# Fitting a nanobody to a bacterial four-helix bundle protein

The nanobody covers a mostly helical patch on its target, a bacterial four-helix bundle protein. Tyrosines, a tryptophan, leucines and a valine give this surface its hydrophobic character, while glutamates, lysines and an arginine supply charge around them.

Target sequence: MNSVAYDKAFSFALDIIELYKNLTLKKREYVLSKQILRSGTSIGANIKEGINGQSKKDFLSKISIALKEAEETEYWIELLRYSNYIDDKTSSLLLENCKEIIKILVTTIKTTKMNLKL

Starting nanobody: QVQLQESGGGLVQAGGSLRLSCVASGRSISEDVMVWFRQAPGKERKFVAAIIGGDTIYAESVKGRFTISRDNAKNTVHLQMNSLKPEDTAVYYCHSRDLSDRRRYWGKGTQVTVSS

Nothing here is a binding measurement, since both structures and outcomes are computed predictions. Residues are numbered sequentially along each chain, not by an antibody scheme.

The nanobody uses its three variable loops, the CDRs. CDR1 meets target Y75 and W76, CDR2 reaches target V31, L32, K34 and W76, and CDR3 follows the target helix from K68 to E78. Framework residues cover target L79, Y82 and S83. Each variant is compared with its parent, the best design so far.

## S100E

Binder S100, in CDR3, makes a backbone hydrogen bond with target K68. Changing it to glutamate leaves predicted affinity about the same, so the parent stays. E100 forms a salt bridge with K68, but the attraction may only repay the cost of taking water away from the charges.

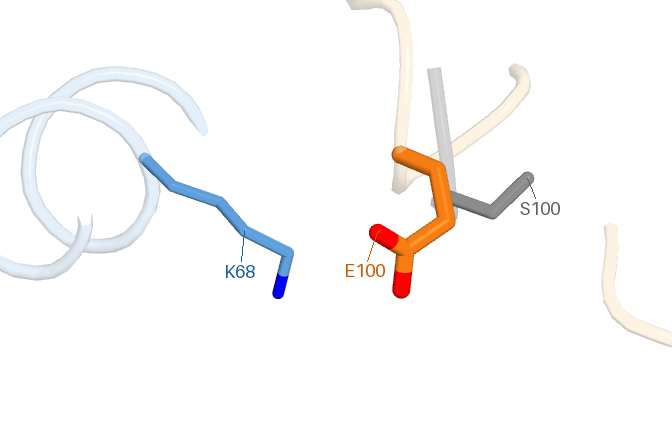
S100E beside target K68, with the old side chain in gray, the new one in orange and target residues in blue. In every panel, a dashed line is a polar contact in that particular model; a bond that most other predictions lack is treated as absent in the text.

## D55V

In CDR2, binder D55 rests against target V31 and forms a salt bridge with target K34. Valine here brings a large predicted loss and is dropped. The nanobody can no longer be placed reliably, so the new contacts are unknown; removing the negative charge beside K34 is a plausible cause.

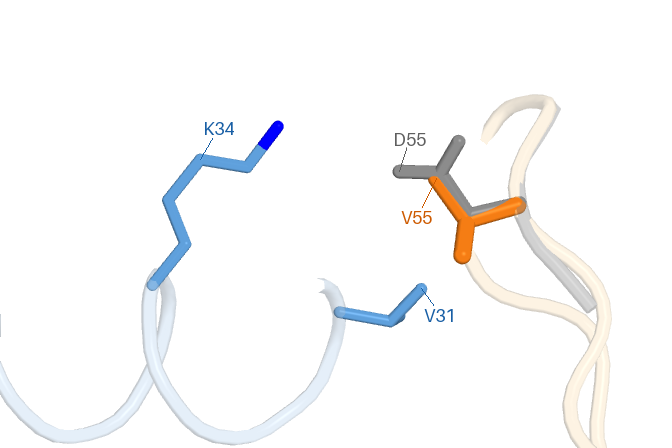
D55V laid onto the parent's pose, with target V31 and K34.

## R97I

Isoleucine replaces binder R97, a CDR3 residue lying against target Y75. Predicted affinity decreases sharply, and arginine stays. No dependable bound arrangement emerges. Arginine's flat end can lie along an aromatic ring, which a short, branched side chain may be unable to imitate.

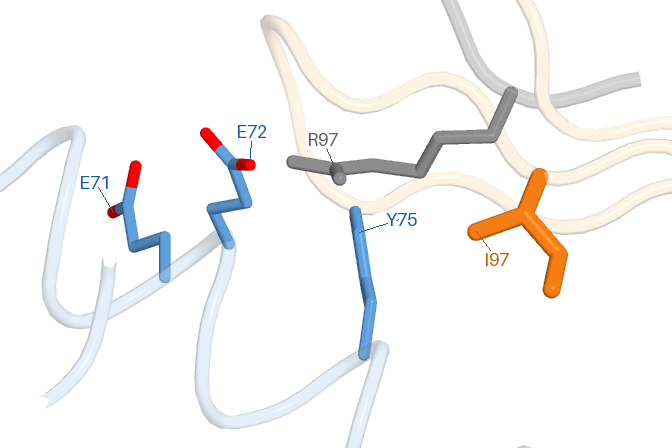
R97I with target E71, E72 and Y75.

## H95W

Binder H95, at the start of CDR3, hydrogen-bonds to target Y75. The tryptophan variant underperforms badly in silico and is set aside. Its position on the target is uncertain, but the larger ring system may crowd Y75 and spoil the hydrogen bond.

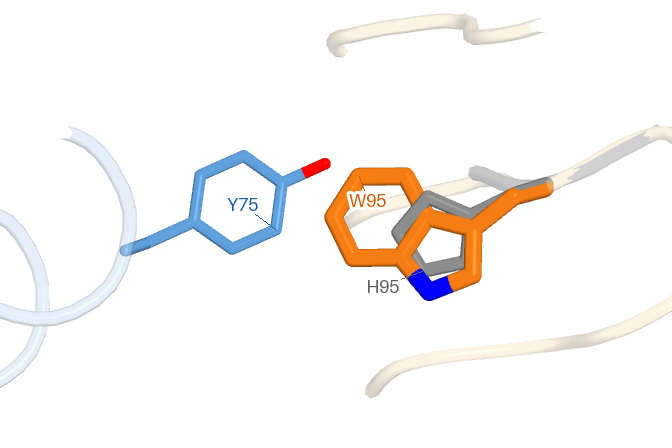
H95W superimposed on the parent's pose, beside target Y75.

## R97H

Binder R97, against target Y75, now becomes histidine. Predicted affinity hardly moves, and the parent is retained. H97 keeps the Y75 contact, and binder L99 picks up target W76. Set beside isoleucine, this suggests that a flat face matters more here than a full positive charge.

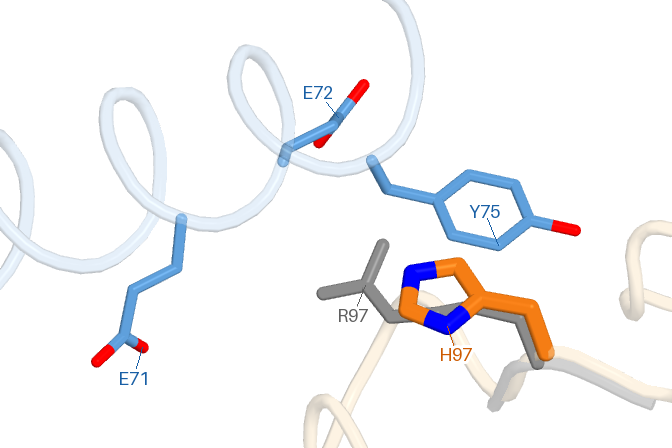
R97H with target E71, E72 and Y75.

## L99R

Binder L99 in CDR3 presents a hydrocarbon side chain to the acidic target E72. With arginine in its place, predicted affinity increases, and this variant becomes the parent. R99 forms a salt bridge with E72 and a hydrogen bond with target Q35. These polar partners apparently outweigh the repulsion expected from nearby target R38.

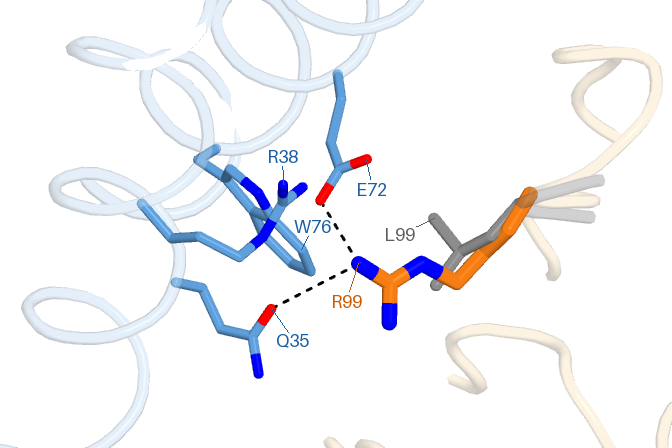
L99R among target Q35, R38, E72 and W76.

## V33R

Arginine replaces binder V33, which sits in CDR1 against target Y75 and W76. The substitution is expected to hurt greatly and is not kept. R33 still touches Y75 but not W76, and the nanobody shifts. Binder E44 and R45 reach target N84, with R45 also bonding to the backbone of target Y82. Meanwhile binder F47 leaves target Y82 and S83, and binder D55 leaves target V31. A long, charged residue probably cannot fit the valine's space, so the added contacts may simply reflect displacement.

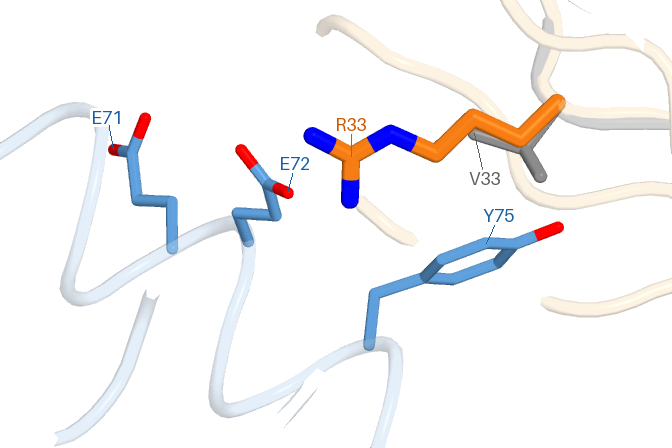
V33R with target E71, E72 and Y75, the parent laid onto the new pose.

## D55E

In the current parent, binder D55 touches target V31 but shows no salt bridge. Lengthening it to glutamate is about neutral in silico, so aspartate remains. E55 touches V31 and pairs with target K34. Either acid seems acceptable next to this lysine.

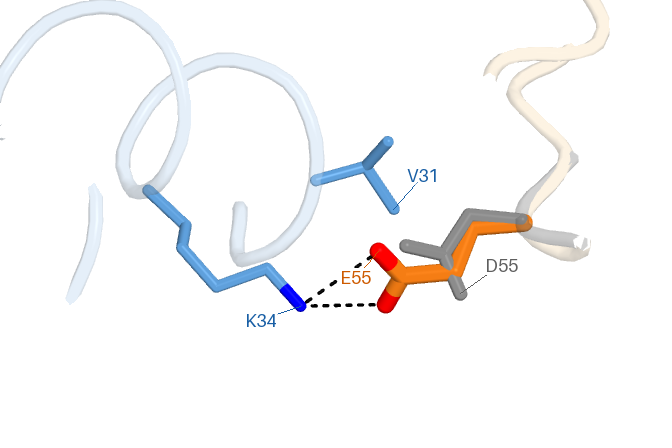
D55E beside target V31 and K34.

## I57V

Binder I57 in CDR2 lies against target V31 and L32, and valine shortens it by one carbon. The result is a predicted gain, carried forward alongside L99R. V57 touches the same residues, while binder I52 gains contact with target Q35. The smaller side chain may let the loop settle more comfortably, though its own contacts do not explain the gain.

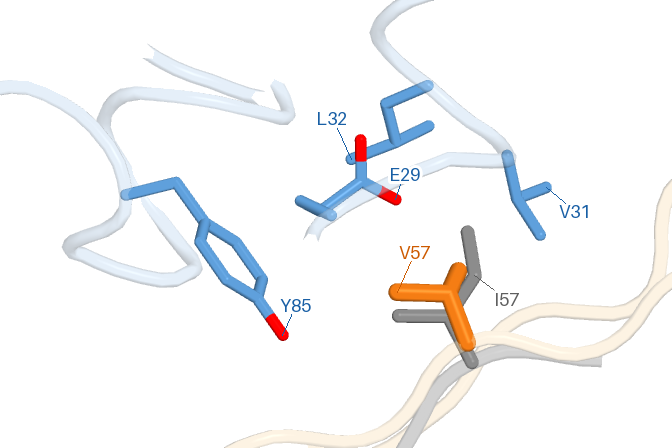
I57V with target E29, V31, L32 and Y85.

## I52F/T56A

Two CDR2 residues change: binder I52, which contacts target Q35 and W76, and binder T56, which only grazes target V31. Predicted affinity decreases steeply, and neither substitution is kept. F52 adds contacts with target V31 and L32 and A56 stays peripheral, but binder R99 loses its hydrogen bond to Q35. The bulky ring may disturb that region, although its effect cannot be separated from that of T56A.

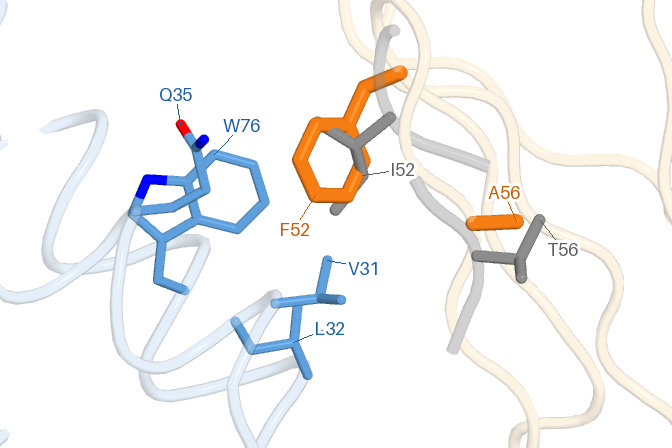
I52F/T56A with target V31, L32, Q35 and W76.

## D55F

Phenylalanine replaces binder D55, which in this parent both touches target V31 and pairs with target K34. The variant underperforms by a wide margin in silico and is discarded. As with valine, there is no trustworthy placement to inspect. Both hydrophobic replacements fare poorly while glutamate is tolerated, which points to a preference for an acid here.

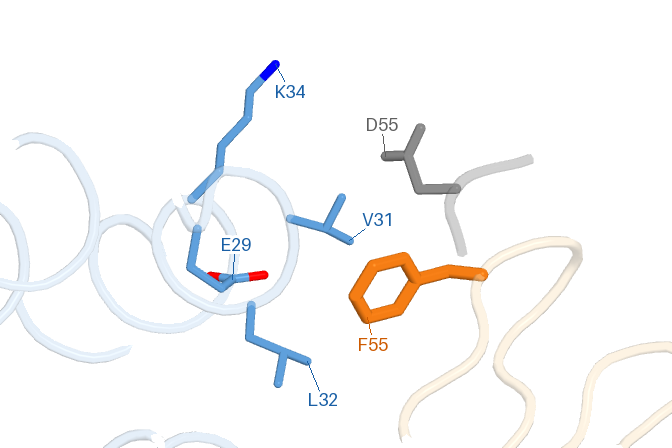
D55F with target E29, V31, L32 and K34.

## V57L/R99I

Binder V57 contacts target V31 and L32, while binder R99 bonds with target Q35 and E72. Changing them to leucine and isoleucine is expected to hurt, so the parent stands. L57 keeps L32 but loses V31, and I99 merely brushes target K68. Losing the arginine's polar bonds is a likely contributor, but either substitution could be responsible.

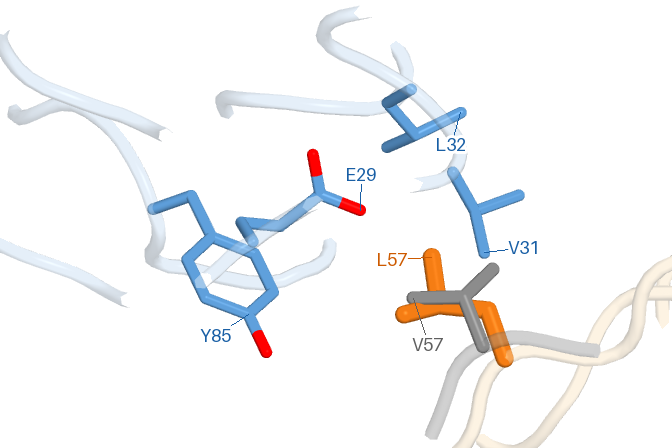
V57L with target E29, V31, L32 and Y85.

## R97S/R104K

Binder R97 and R104 in CDR3 both lean on target Y75, and R104 also forms a salt bridge with target E78. Serine and lysine in their places give a large predicted loss and are dropped. Both still touch Y75, and binder F47 gains target L79, but the E78 bridge and binder H95's hydrogen bond to Y75 disappear. Together the substitutions may loosen the arrangement around the tyrosine. Notice that conserving a charge need not conserve a salt bridge.

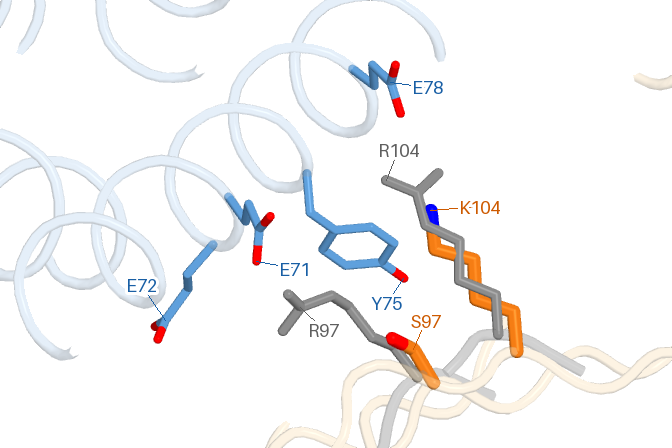
R97S/R104K with target E71, E72, Y75 and E78.

## T56R

Binder T56, in only glancing contact with target V31, becomes arginine. Predicted affinity is essentially unchanged, and threonine stays. R56 is just as marginal, which probably explains the tolerance. Binder R99 no longer lies close to target R38, without evident benefit.

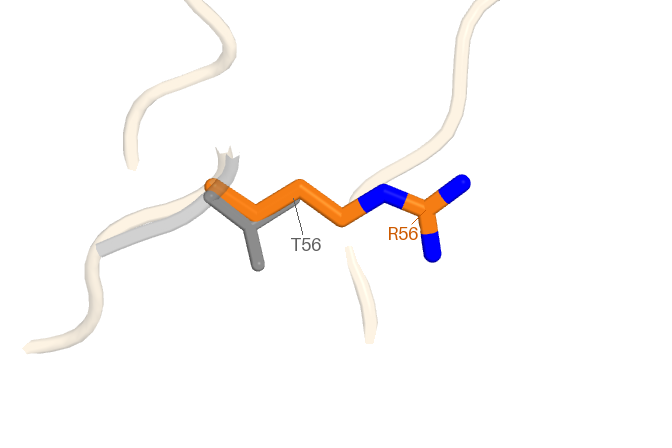
T56R, with no target residue near enough to be drawn.

## R99P/R104Y

Proline replaces binder R99, the partner of target Q35 and E72, and tyrosine replaces binder R104, the partner of target Y75 and E78. Predicted affinity decreases, so both arginines remain. P99 only skims target K68, while Y104 keeps the Y75 contact without the salt bridge. Lost charge pairing is a reasonable explanation, though proline may also constrain the loop and the individual effects are not isolated.

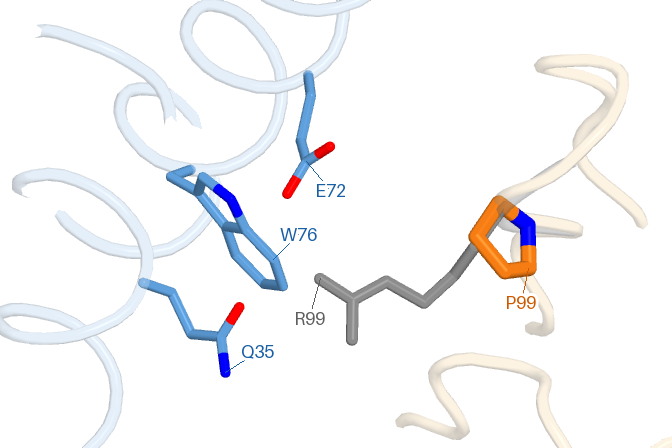
R99P with target Q35, E72 and W76.

## R104H

Binder R104, against target Y75 and paired with target E78, now changes alone. The histidine variant underperforms in silico and is not adopted. H104 still touches Y75 but makes no bridge to E78. Histidine is shorter and mostly uncharged, so this is cleaner evidence that reaching E78 with a positive charge matters.

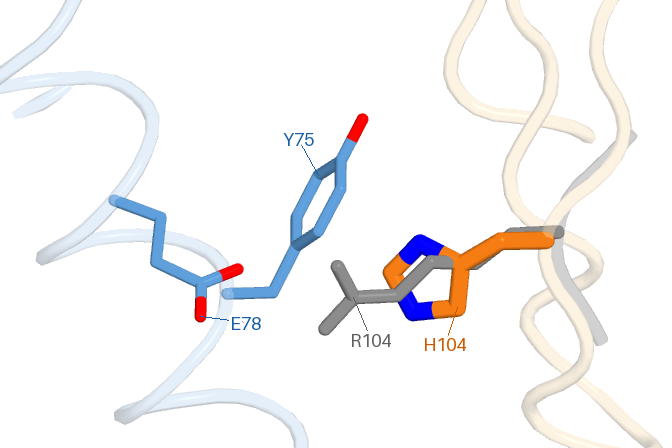
R104H beside target Y75 and E78.

## R97F/R102A

Phenylalanine replaces binder R97 against target Y75. Alanine replaces binder R102, a CDR3 residue that touches target K68 and forms a salt bridge with target E71. This variant outperforms its parent in silico and takes its place.

F97 contacts both Y75 and target E72, A102 touches E71 without the bridge, and binder F47 gains target L79. A benefit from the ring would fit the apparent preference for flat groups at position 97, but neither substitution is tested alone. The E71 bridge appears dispensable in this combination.

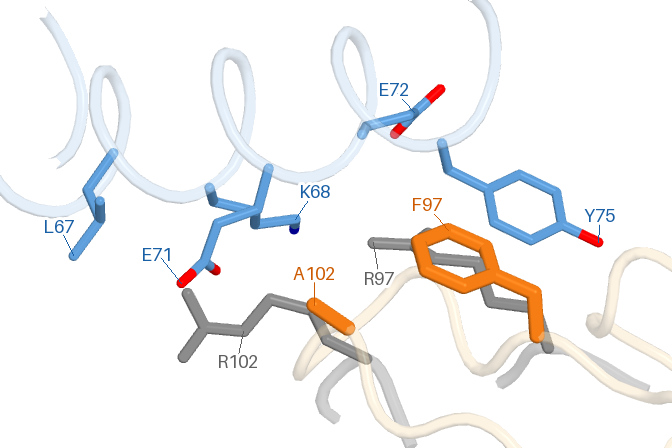
R97F/R102A with target L67, K68, E71, E72 and Y75.

## F97N/S100A

Binder F97, against target E72 and Y75, becomes asparagine, and binder S100, now scarcely in contact with target K68, becomes alanine. The pair brings a predicted loss and is not kept. N97 retains Y75 but loses E72, while A100 remains at the margin. The smaller, more polar surface at position 97 is the likelier cause, though S100A may contribute.

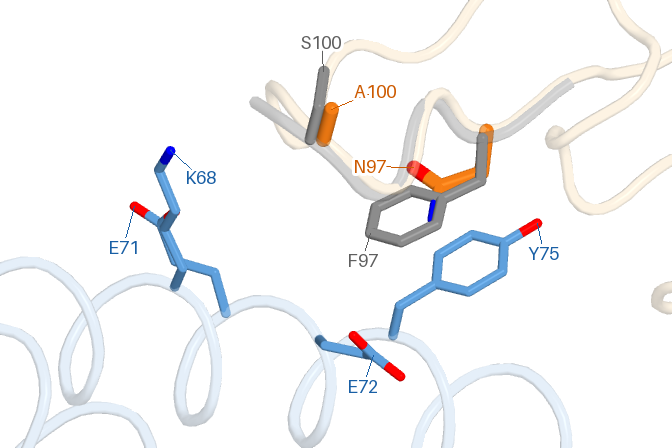
F97N/S100A with target K68, E71, E72 and Y75.

## The final design: I57V/R97F/L99R/R102A

The best design overall combines L99R, I57V and R97F/R102A. Its predicted affinity is far higher than that of the starting nanobody, and its interface is modelled with confidence.

Final sequence: QVQLQESGGGLVQAGGSLRLSCVASGRSISEDVMVWFRQAPGKERKFVAAIIGGDTVYAESVKGRFTISRDNAKNTVHLQMNSLKPEDTAVYYCHSFDRSDARRYWGKGTQVTVSS

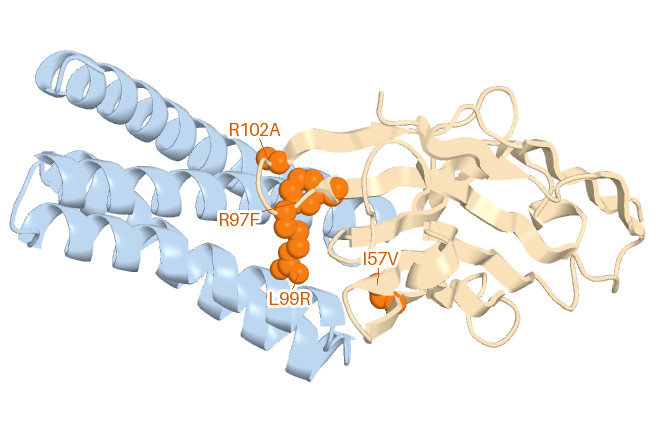
The whole final complex, with the target in pale blue, the binder in pale orange and side chains that differ from the start as orange spheres.

## What this target wants from a binder

The predictions favor a close fit around target Y75, supplied by binder V33, H95, F97 and R104. That suggests a small hydrophobic residue at 33, a compact hydrogen-bonding one at 95 and a broad, flat group at 97. Binder V35, F37 and F47 cover target L79, Y82 and S83 between them, though no variant tests these positions.

Around this core, the predictions favor particular charge pairs: an acid at binder 55 near target K34, arginine at 99 for target E72 and Q35, and arginine at 104 for target E78. Charges at binder 56 and 100 add no evident benefit, and 102 can be alanine alongside F97. In CDR2, modest aliphatic residues are favored, with isoleucine at 52 and valine at 57.

The changes to avoid, on these predictions, are hydrophobic residues at binder 55, bulky ones at 33, 95 and possibly 52, isoleucine at 97, and substitutions that give up the salt bridges to target E72 or E78.